# Side-chain changes in a nanobody designed against a GapS6a family protein

The target, a GapS6a family protein from Gammaproteobacteria: MDFLTSTVLSGVLYDILKHSAVLTIDNIKSGLKGWAINEVVTPALYNEISKLDLNDELNKRAIEKRINASDDLIALIKTIPRNTNTTNIEQTHYGTGHNVAGSVNIYNK

The starting binder, a 114-residue nanobody (VHH): QVQLVESGGGLVQAEGSLRLSCLVSGDISGDYSIGWYRQAPGKQREFVARIYSTGLTVYADSVRGRFTISKDNSKKTLYLQMGSLQPEDTAVYYCRLYDGRDYWGQGTQVTVSS

Predicted starting complex, target first:
Amino acid sequence: MDFLTSTVLSGVLYDILKHSAVLTIDNIKSGLKGWAINEVVTPALYNEISKLDLNDELNKRAIEKRINASDDLIALIKTIPRNTNTTNIEQTHYGTGHNVAGSVNIYNK
Amino acid sequence: QVQLVESGGGLVQAEGSLRLSCLVSGDISGDYSIGWYRQAPGKQREFVARIYSTGLTVYADSVRGRFTISKDNSKKTLYLQMGSLQPEDTAVYYCRLYDGRDYWGQGTQVTVSS
């Protein structure tokens, strides 16, 4: 199972900042369309990214370095799988539309 | 303006259980995260568990399956239920809240005896 990595995330954030100069919940959601993010995960991801104090002057390598230095963000993105529903739907259907990354369990809420 | 007060720490035997509380006072802005970090003597502070305003929870690998984070919004209290405690869980446990501003509690000592 492929999980979101600092390399992928840094590229997405760089492209957003290059085009928009600011990060928002909406443009992060759009940039990560191939990943299992939804209304539960996207605000959490934005919360952790906002701690990095990123701007449009940073290159991809600098952004990735800041991501890798954040244990908080690394712990979150390790729980965000690539959206496999498109790939796996031909063989198996799940009752929900998205995998919820992290510790959101049916039993724990 | 936001204050965090931990309680519930103490001495417990290995394989025992303990429940930590963090009382939040003050106003919180927008989407937030609140969680637990711990620091053992001579070690760096490490992430334990976090819950986001949306209800999403994240755990460090070392505590997954043994610890449960939860919150009671009506009481403005964060909880950490710690089970199957081991001596390596001995640390000062800190409550942390981030809503664009970073807040830390004073810490509460947890000591697990063998």

The site is mostly helical. One stretch of the target runs from Val40 and Val41 through Pro43 and Ala44 to the polar Asn47, Glu48, Ser50 and Lys51. A second presents Asp71, Asp72, Ala75, Leu76 and Lys78. The nanobody meets them with all three CDRs and part of its framework.

All structures and binding outcomes here are predictions from modeled complexes, not measurements. Numbering is sequential along each chain and follows no antibody scheme. Each variant is built on the running best, initially the starting design.

## 1. R50V/Y98V

The binder's Arg50, in CDR2, forms salt bridges with target Glu48 and Asp72. Its Tyr98, in CDR3, rests on target Lys51 and hydrogen-bonds through its backbone to target Asn47.

Against the running best, R50V/Y98V is predicted to leave a much poorer binder. No reliable binding mode emerges. Valine supplies neither a charge nor a broad ring, so either substitution could be responsible.

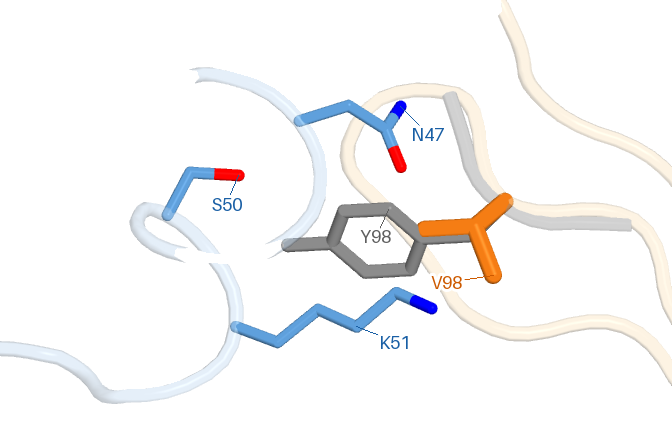
Y98V near target Asn47, Ser50 and Lys51, with the old side chain gray, the new one orange and target residues blue. Only one of the repeated predictions is pictured each time, with dashes for its possible hydrogen bonds; the text follows the consensus of the predictions, so the two can differ.

## 2. R50I

This variant changes only the binder's Arg50, which pairs with both target acids and also lies close to the like-charged target Lys51.

Taken on its own, R50I appears to strongly disfavor binding in the model. The nanobody has no dependable placement. Leaving two carboxylates against a hydrocarbon side chain probably costs more than relieving the repulsion gains.

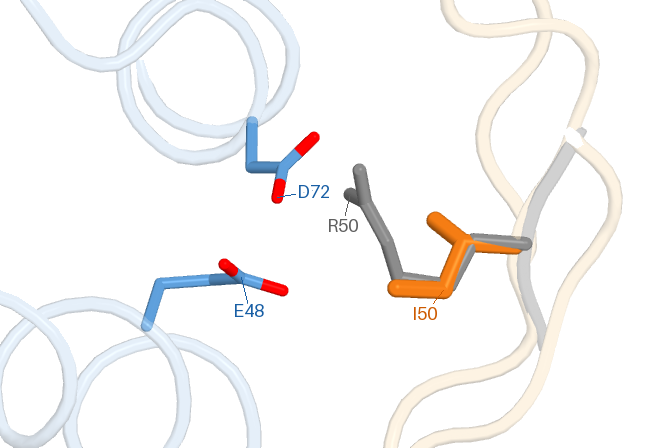
R50I beside target Glu48 and Asp72.

## 3. D31N/L56V

The binder's Asp31, in CDR1, only grazes target Ile25, Pro43 and Asn47. Its Leu56, in CDR2, lies against target Val40, Val41 and Val104.

The computed outcome for D31N/L56V is sharply negative for binding, and the docking becomes uncertain. A shorter side chain at 56 may fail to reach the target's valines, although this pair cannot separate that effect from the lost charge at 31.

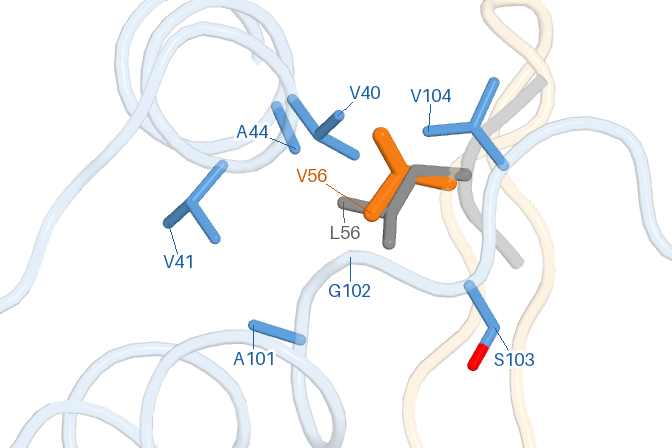
L56V with target Val40, Val41, Ala44 and Val104.

## 4. Y98S

Serine keeps a hydroxyl but removes the ring that the binder's Tyr98 lays against target Lys51.

With Y98S, the binder is predicted to fall far short of the running best. The model finds no convincing complex. Serine could still make the backbone hydrogen bond to target Asn47, so the likelier loss is the aromatic surface, which valine also lacks.

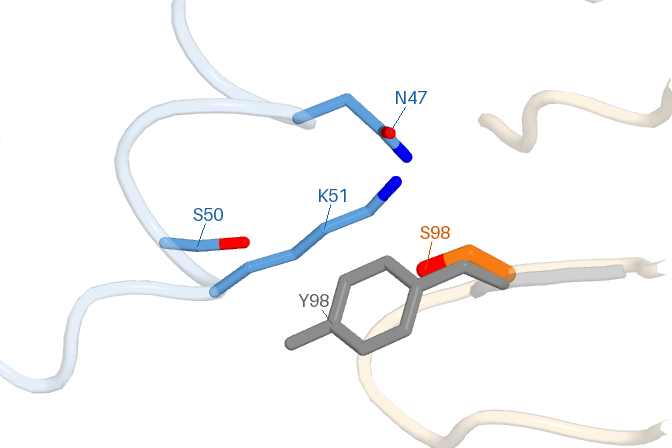
Y98S near target Asn47, Ser50 and Lys51.

## 5. S33L

The binder's Ser33, in CDR1, hydrogen-bonds to target Asn47.

S33L is predicted to leave a far weaker binder than the running best, with no well-defined orientation on the target. Leucine cannot replace the hydroxyl's hydrogen bond, and its bulk probably crowds a polar part of the interface.

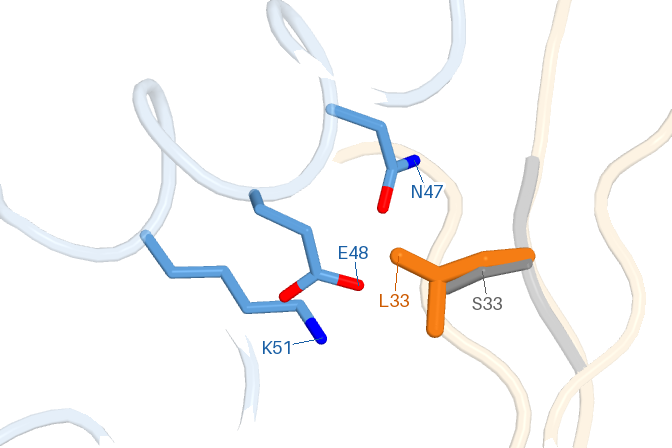
S33L among target Asn47, Glu48 and Lys51.

## 6. R50K

Lysine keeps the positive charge with which the binder's Arg50 engages target Glu48 and Asp72, but carries it on a smaller group.

Taken alone, R50K appears to favor binding in the prediction, and it joins the running best. Both salt bridges survive, as does the proximity to target Lys51. The binder's framework Phe47 now also packs against target Asp72, suggesting that the slimmer side chain lets the surfaces settle closer.

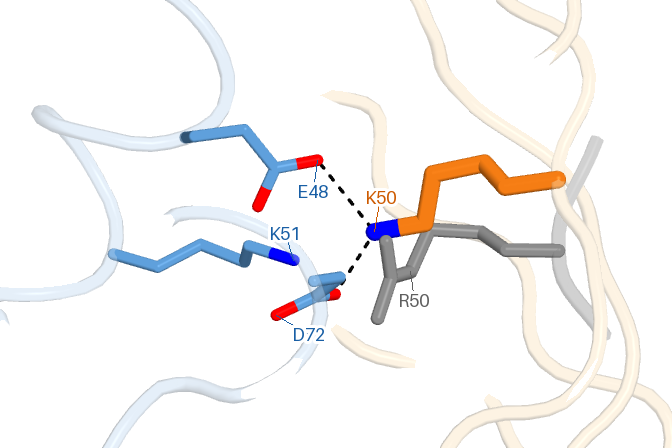
R50K with target Glu48, Lys51 and Asp72.

## 7. V58N

The binder's Val58, in CDR2, sits against target Ala75 and Leu76.

For V58N, the computed outcome is strongly negative for binding. The complex no longer models reliably. Both target side chains are nonpolar, so an amide here would probably shed water without finding hydrogen-bond partners in return.

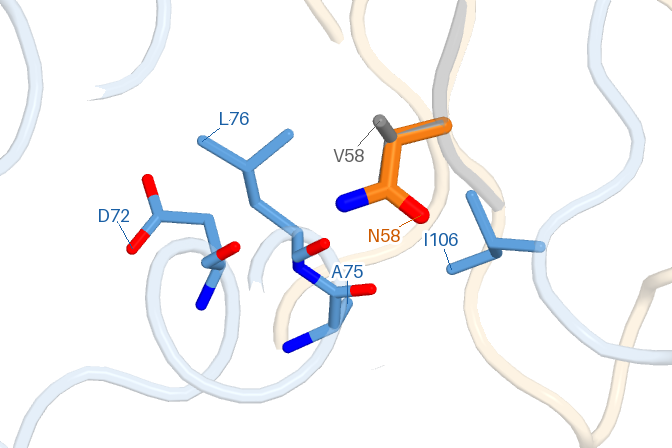
V58N near target Asp72, Ala75, Leu76 and Ile106.

## 8. Y98W

In the running best, the binder's Tyr98 packs against target Asn47 and Lys51. Tryptophan offers a larger ring system with an NH donor.

With Y98W, the binder is predicted to outperform the running best, and the substitution is kept. Trp98 still covers Lys51, and it hydrogen-bonds to target Ser50 and Asn47, including the latter's backbone. Given the serine and valine variants, this position seems to reward a broad aromatic face, with polar contacts helping to fix it in place.

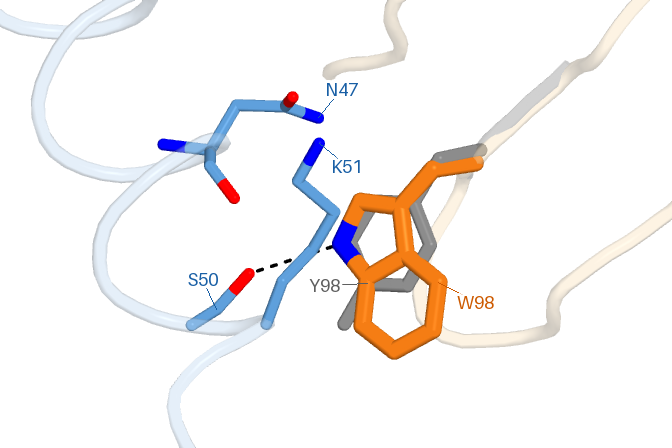
Y98W against target Asn47, Ser50 and Lys51.

## 9. R96Y

The binder's Arg96, in CDR3, began with a salt bridge to target Asp72. By now its only notable neighbor on the target is the like-charged Lys51.

Against the running best, R96Y is predicted to give a much poorer binder. The tyrosine hardly reaches Lys51, and the binder's Ser33 and Trp98 lose their hydrogen bonds to target Asn47. Arginine may help position these neighbors, a role its direct contacts would not reveal.

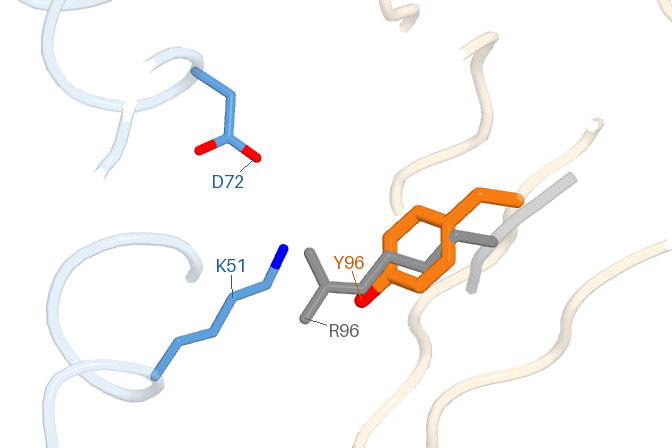
R96Y near target Lys51 and Asp72.

## 10. Y52T

The binder's Tyr52, in CDR2, lies across target Ala44, Asn47 and Glu48 and hydrogen-bonds to that glutamate.

On its own, Y52T appears to disfavor modeled binding heavily, leaving no trustworthy docked structure. Threonine has a hydroxyl but is probably too short to deliver it to Glu48, and it covers much less of the helix.

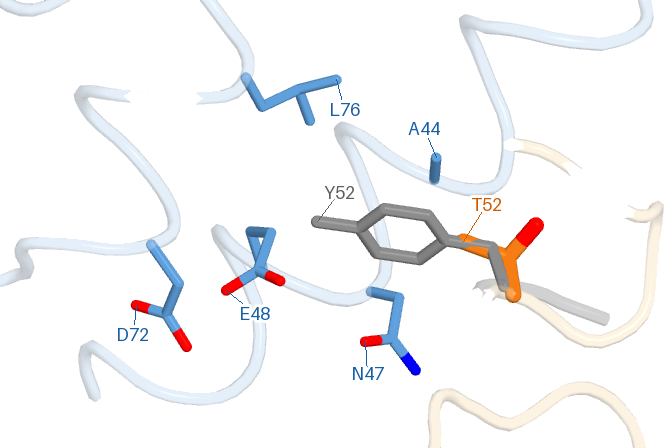
Y52T with target Ala44, Asn47, Glu48 and Leu76.

## 11. T54V

The binder's Thr54, in CDR2, packs against target Val40 and Pro43 and hydrogen-bonds to the Val40 backbone. Valine has nearly the same shape, with a methyl replacing the hydroxyl.

The computed result for T54V is a large loss in binding. Both packing contacts remain, but the hydrogen bond is gone. With shape so well preserved, that bond is the likely difference, despite the hydrophobic surroundings.

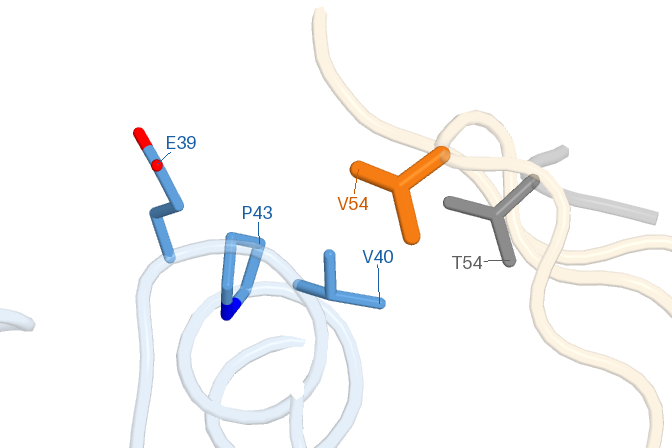
T54V beside target Glu39, Val40 and Pro43.

## 12. D31G/Y52F

Glycine removes the side chain of the binder's Asp31, which skims target Ile25, Pro43 and Asn47. Phenylalanine keeps the ring of the binder's Tyr52 but drops the hydroxyl that reaches target Glu48.

With D31G/Y52F, the binder is predicted to underperform the running best by a wide margin. Its placement is unresolved. The lost hydrogen bond is a plausible cause, but glycine could also loosen CDR1, and the two effects are not separated.

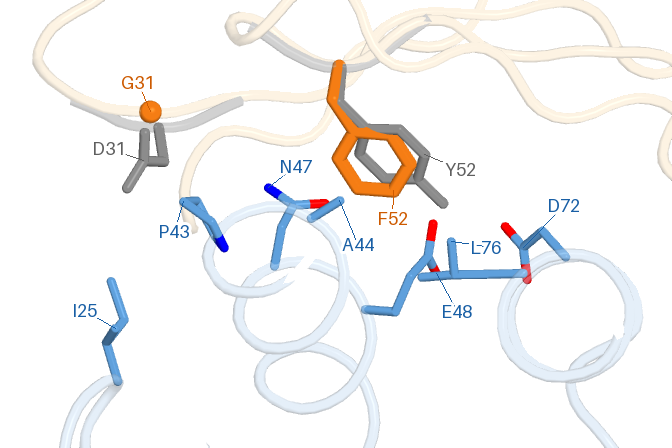
D31G/Y52F with target Pro43, Ala44, Asn47 and Glu48.

## 13. Y59L

The binder's Tyr59, in CDR2, makes only glancing contact with target Ala75.

Y59L is predicted to leave binding about the same, so the running best keeps its tyrosine. The leucine picks up a contact with target Ser103 to no evident benefit. This position seems peripheral enough to tolerate a different side chain.

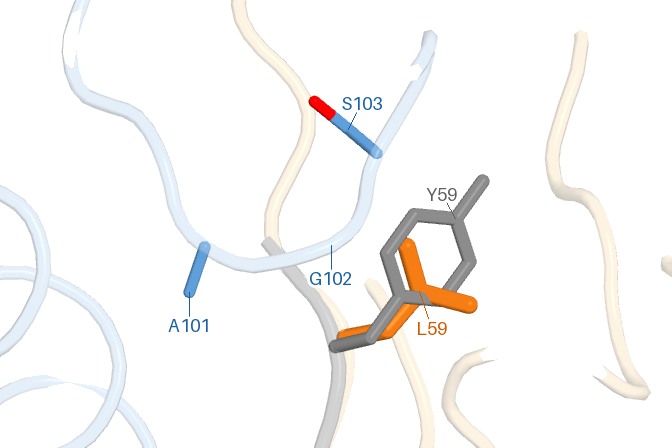
Y59L near target Ala101, Gly102 and Ser103.

## 14. Y32R

The binder's Tyr32, in CDR1, just brushes target Asn47.

Taken on its own, Y32R appears to strongly disfavor binding in the model. Arginine touches Asn47 no more than tyrosine does, but the nanobody shifts, and its Trp98 loses the hydrogen bonds to target Asn47 and Ser50. Tyr32 may support the binding loops from within, which would make it important despite so little direct contact.

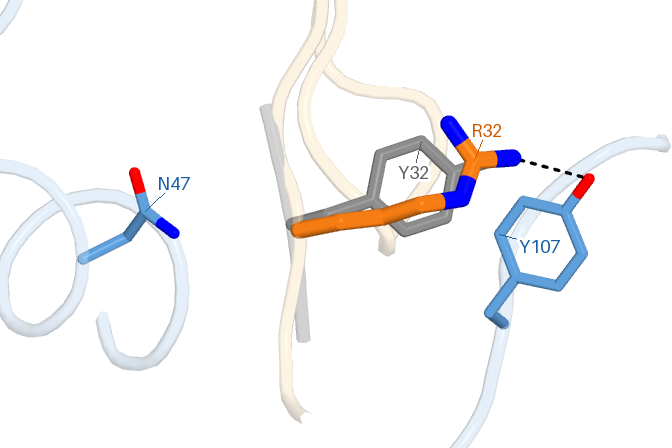
Y32R with target Asn47 and Tyr107.

## 15. D31N/Y59H

Both binder residues sit at the margin of the interface, Asp31 near target Ile25, Pro43 and Asn47, and Tyr59 near target Ala75.

The computed outcome for D31N/Y59H is positive for binding, and both substitutions enter the running best. Asn31 packs against Pro43, hydrogen-bonds to its backbone, and uses its own backbone to bond with Asn47. His59 remains marginal.

An amide can donate to a backbone carbonyl where a carboxylate cannot, so Asn31 is the likelier contributor, though it is never tested alone. Its poor predicted showing in variant 3 may then reflect L56V or the earlier background.

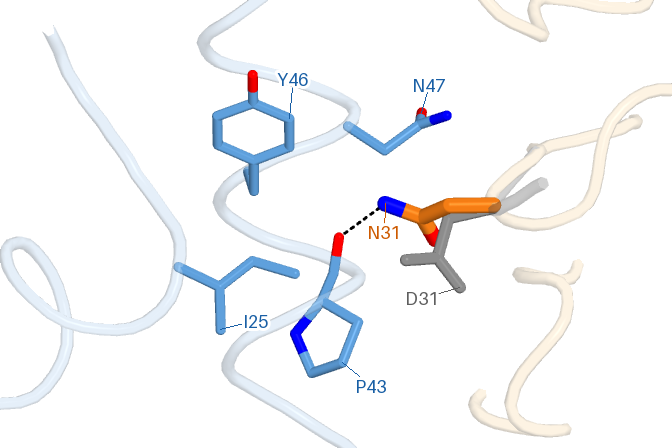
D31N with target Ile25, Pro43, Tyr46 and Asn47.

## 16. N31F

The binder's Asn31 now packs against target Pro43 and hydrogen-bonds to both Pro43 and Asn47.

With N31F, the binder is predicted to do far worse than the running best, and no credible complex forms. Rings often pack well on proline, but here phenylalanine gives up the amide donor and may be too large for the space.

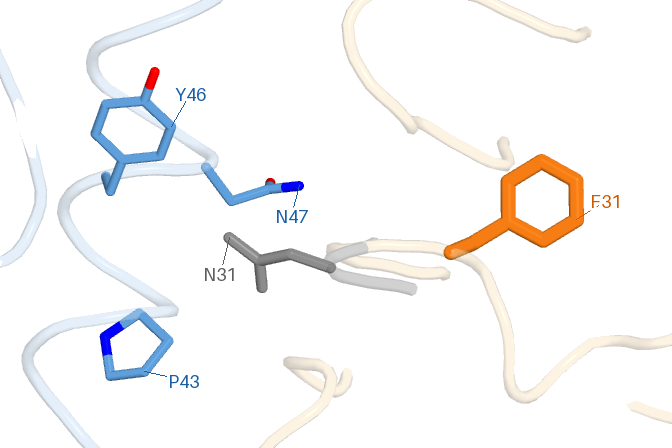
N31F near target Pro43, Tyr46 and Asn47.

## 17. K50R/L56I

The binder's Lys50 bridges target Glu48 and Asp72, while its Leu56 now packs against target Val41.

Against the running best, K50R/L56I is predicted to leave a much poorer binder. Arginine keeps both salt bridges, and isoleucine touches target Val40 and Val41. However, the nanobody moves: its Phe47 loses contact with target Asp71 and Asp72, and its Asn31 loses the backbone bond to target Asn47.

Arginine's bulk may undo the fit gained in variant 6. Branching near the backbone at 56, shared with the earlier valine, could also contribute.

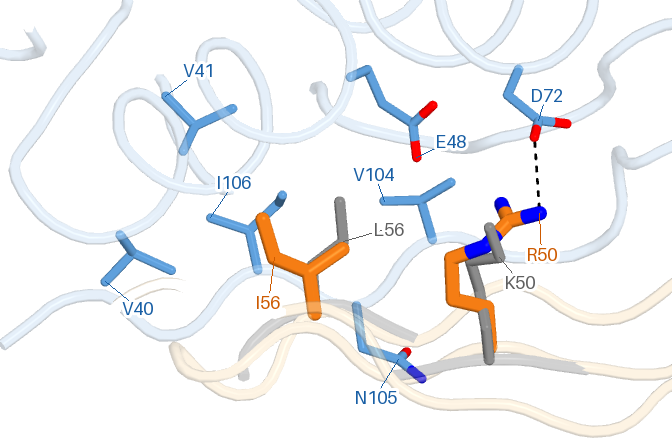
K50R/L56I with target Val40, Val41, Glu48 and Asp72.

## 18. K50N

Asparagine offers a short, neutral polar group where the binder's Lys50 packs against and pairs with target Glu48 and Asp72.

By itself, K50N appears to disfavor predicted binding severely, and the model cannot place the nanobody with confidence. As with valine and isoleucine, the charge is missing. Polarity alone seems insufficient, and asparagine probably lacks the reach as well.

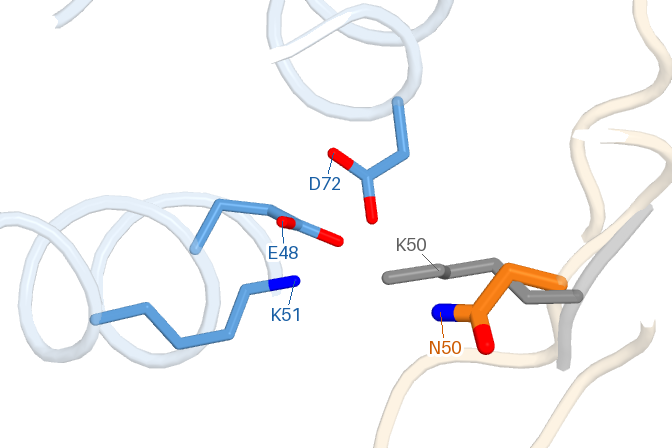
K50N among target Glu48, Lys51 and Asp72.

## The resulting design

The best design overall is variant 15, carrying D31N/R50K/Y59H/Y98W: QVQLVESGGGLVQAEGSLRLSCLVSGDISGNYSIGWYRQAPGKQREFVAKIYSTGLTVHADSVRGRFTISKDNSKKTLYLQMGSLQPEDTAVYYCRLWDGRDYWGQGTQVTVSS

It is predicted to bind far better than the starting nanobody, and its interface is modeled with confidence.

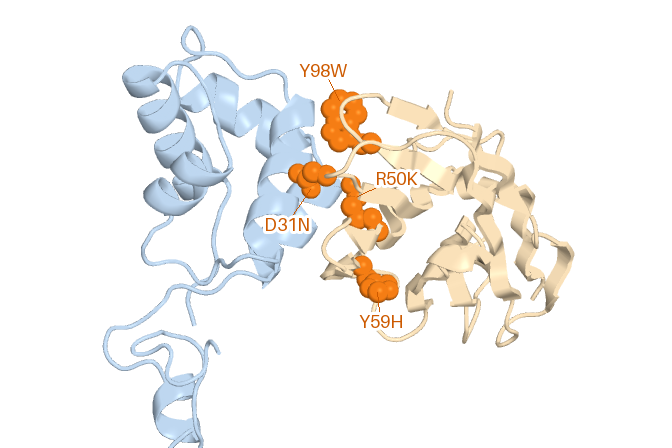
The final complex, with the target pale blue, the binder pale orange and side chains that differ from the start as orange spheres.

## What this target wants from a binder

The predictions favor a long, positively charged side chain at binder position 50, bridging target Glu48 and Asp72. Lysine does better than arginine, and every neutral replacement tried fares badly. They also favor large aromatics that can hydrogen-bond: Tyr52 reaching target Glu48, and Trp98 covering target Asn47 and Lys51 while bonding to Ser50.

Small polar binder residues secure the same target helix, with Asn31 bonding to Pro43 and Asn47, Ser33 to Asn47, and Thr54 to the Val40 backbone. Nonpolar replacements at these positions are disfavored, even when the shape matches.

The target's hydrophobic patches suit the binder's Val58, against Ala75 and Leu76, and probably its Leu56, against Val41, although 56 is only changed in pairs. The binder's Tyr37, Phe47 and Asp61 add framework contacts along target Asp71 to Lys78, but their importance is untested.

Finally, the predictions argue against treating sparse contact as permission to substitute. Binder position 59 tolerates change, but the replacements tried at Tyr32 and Arg96 both disrupt hydrogen bonds that other binder residues make to target Asn47.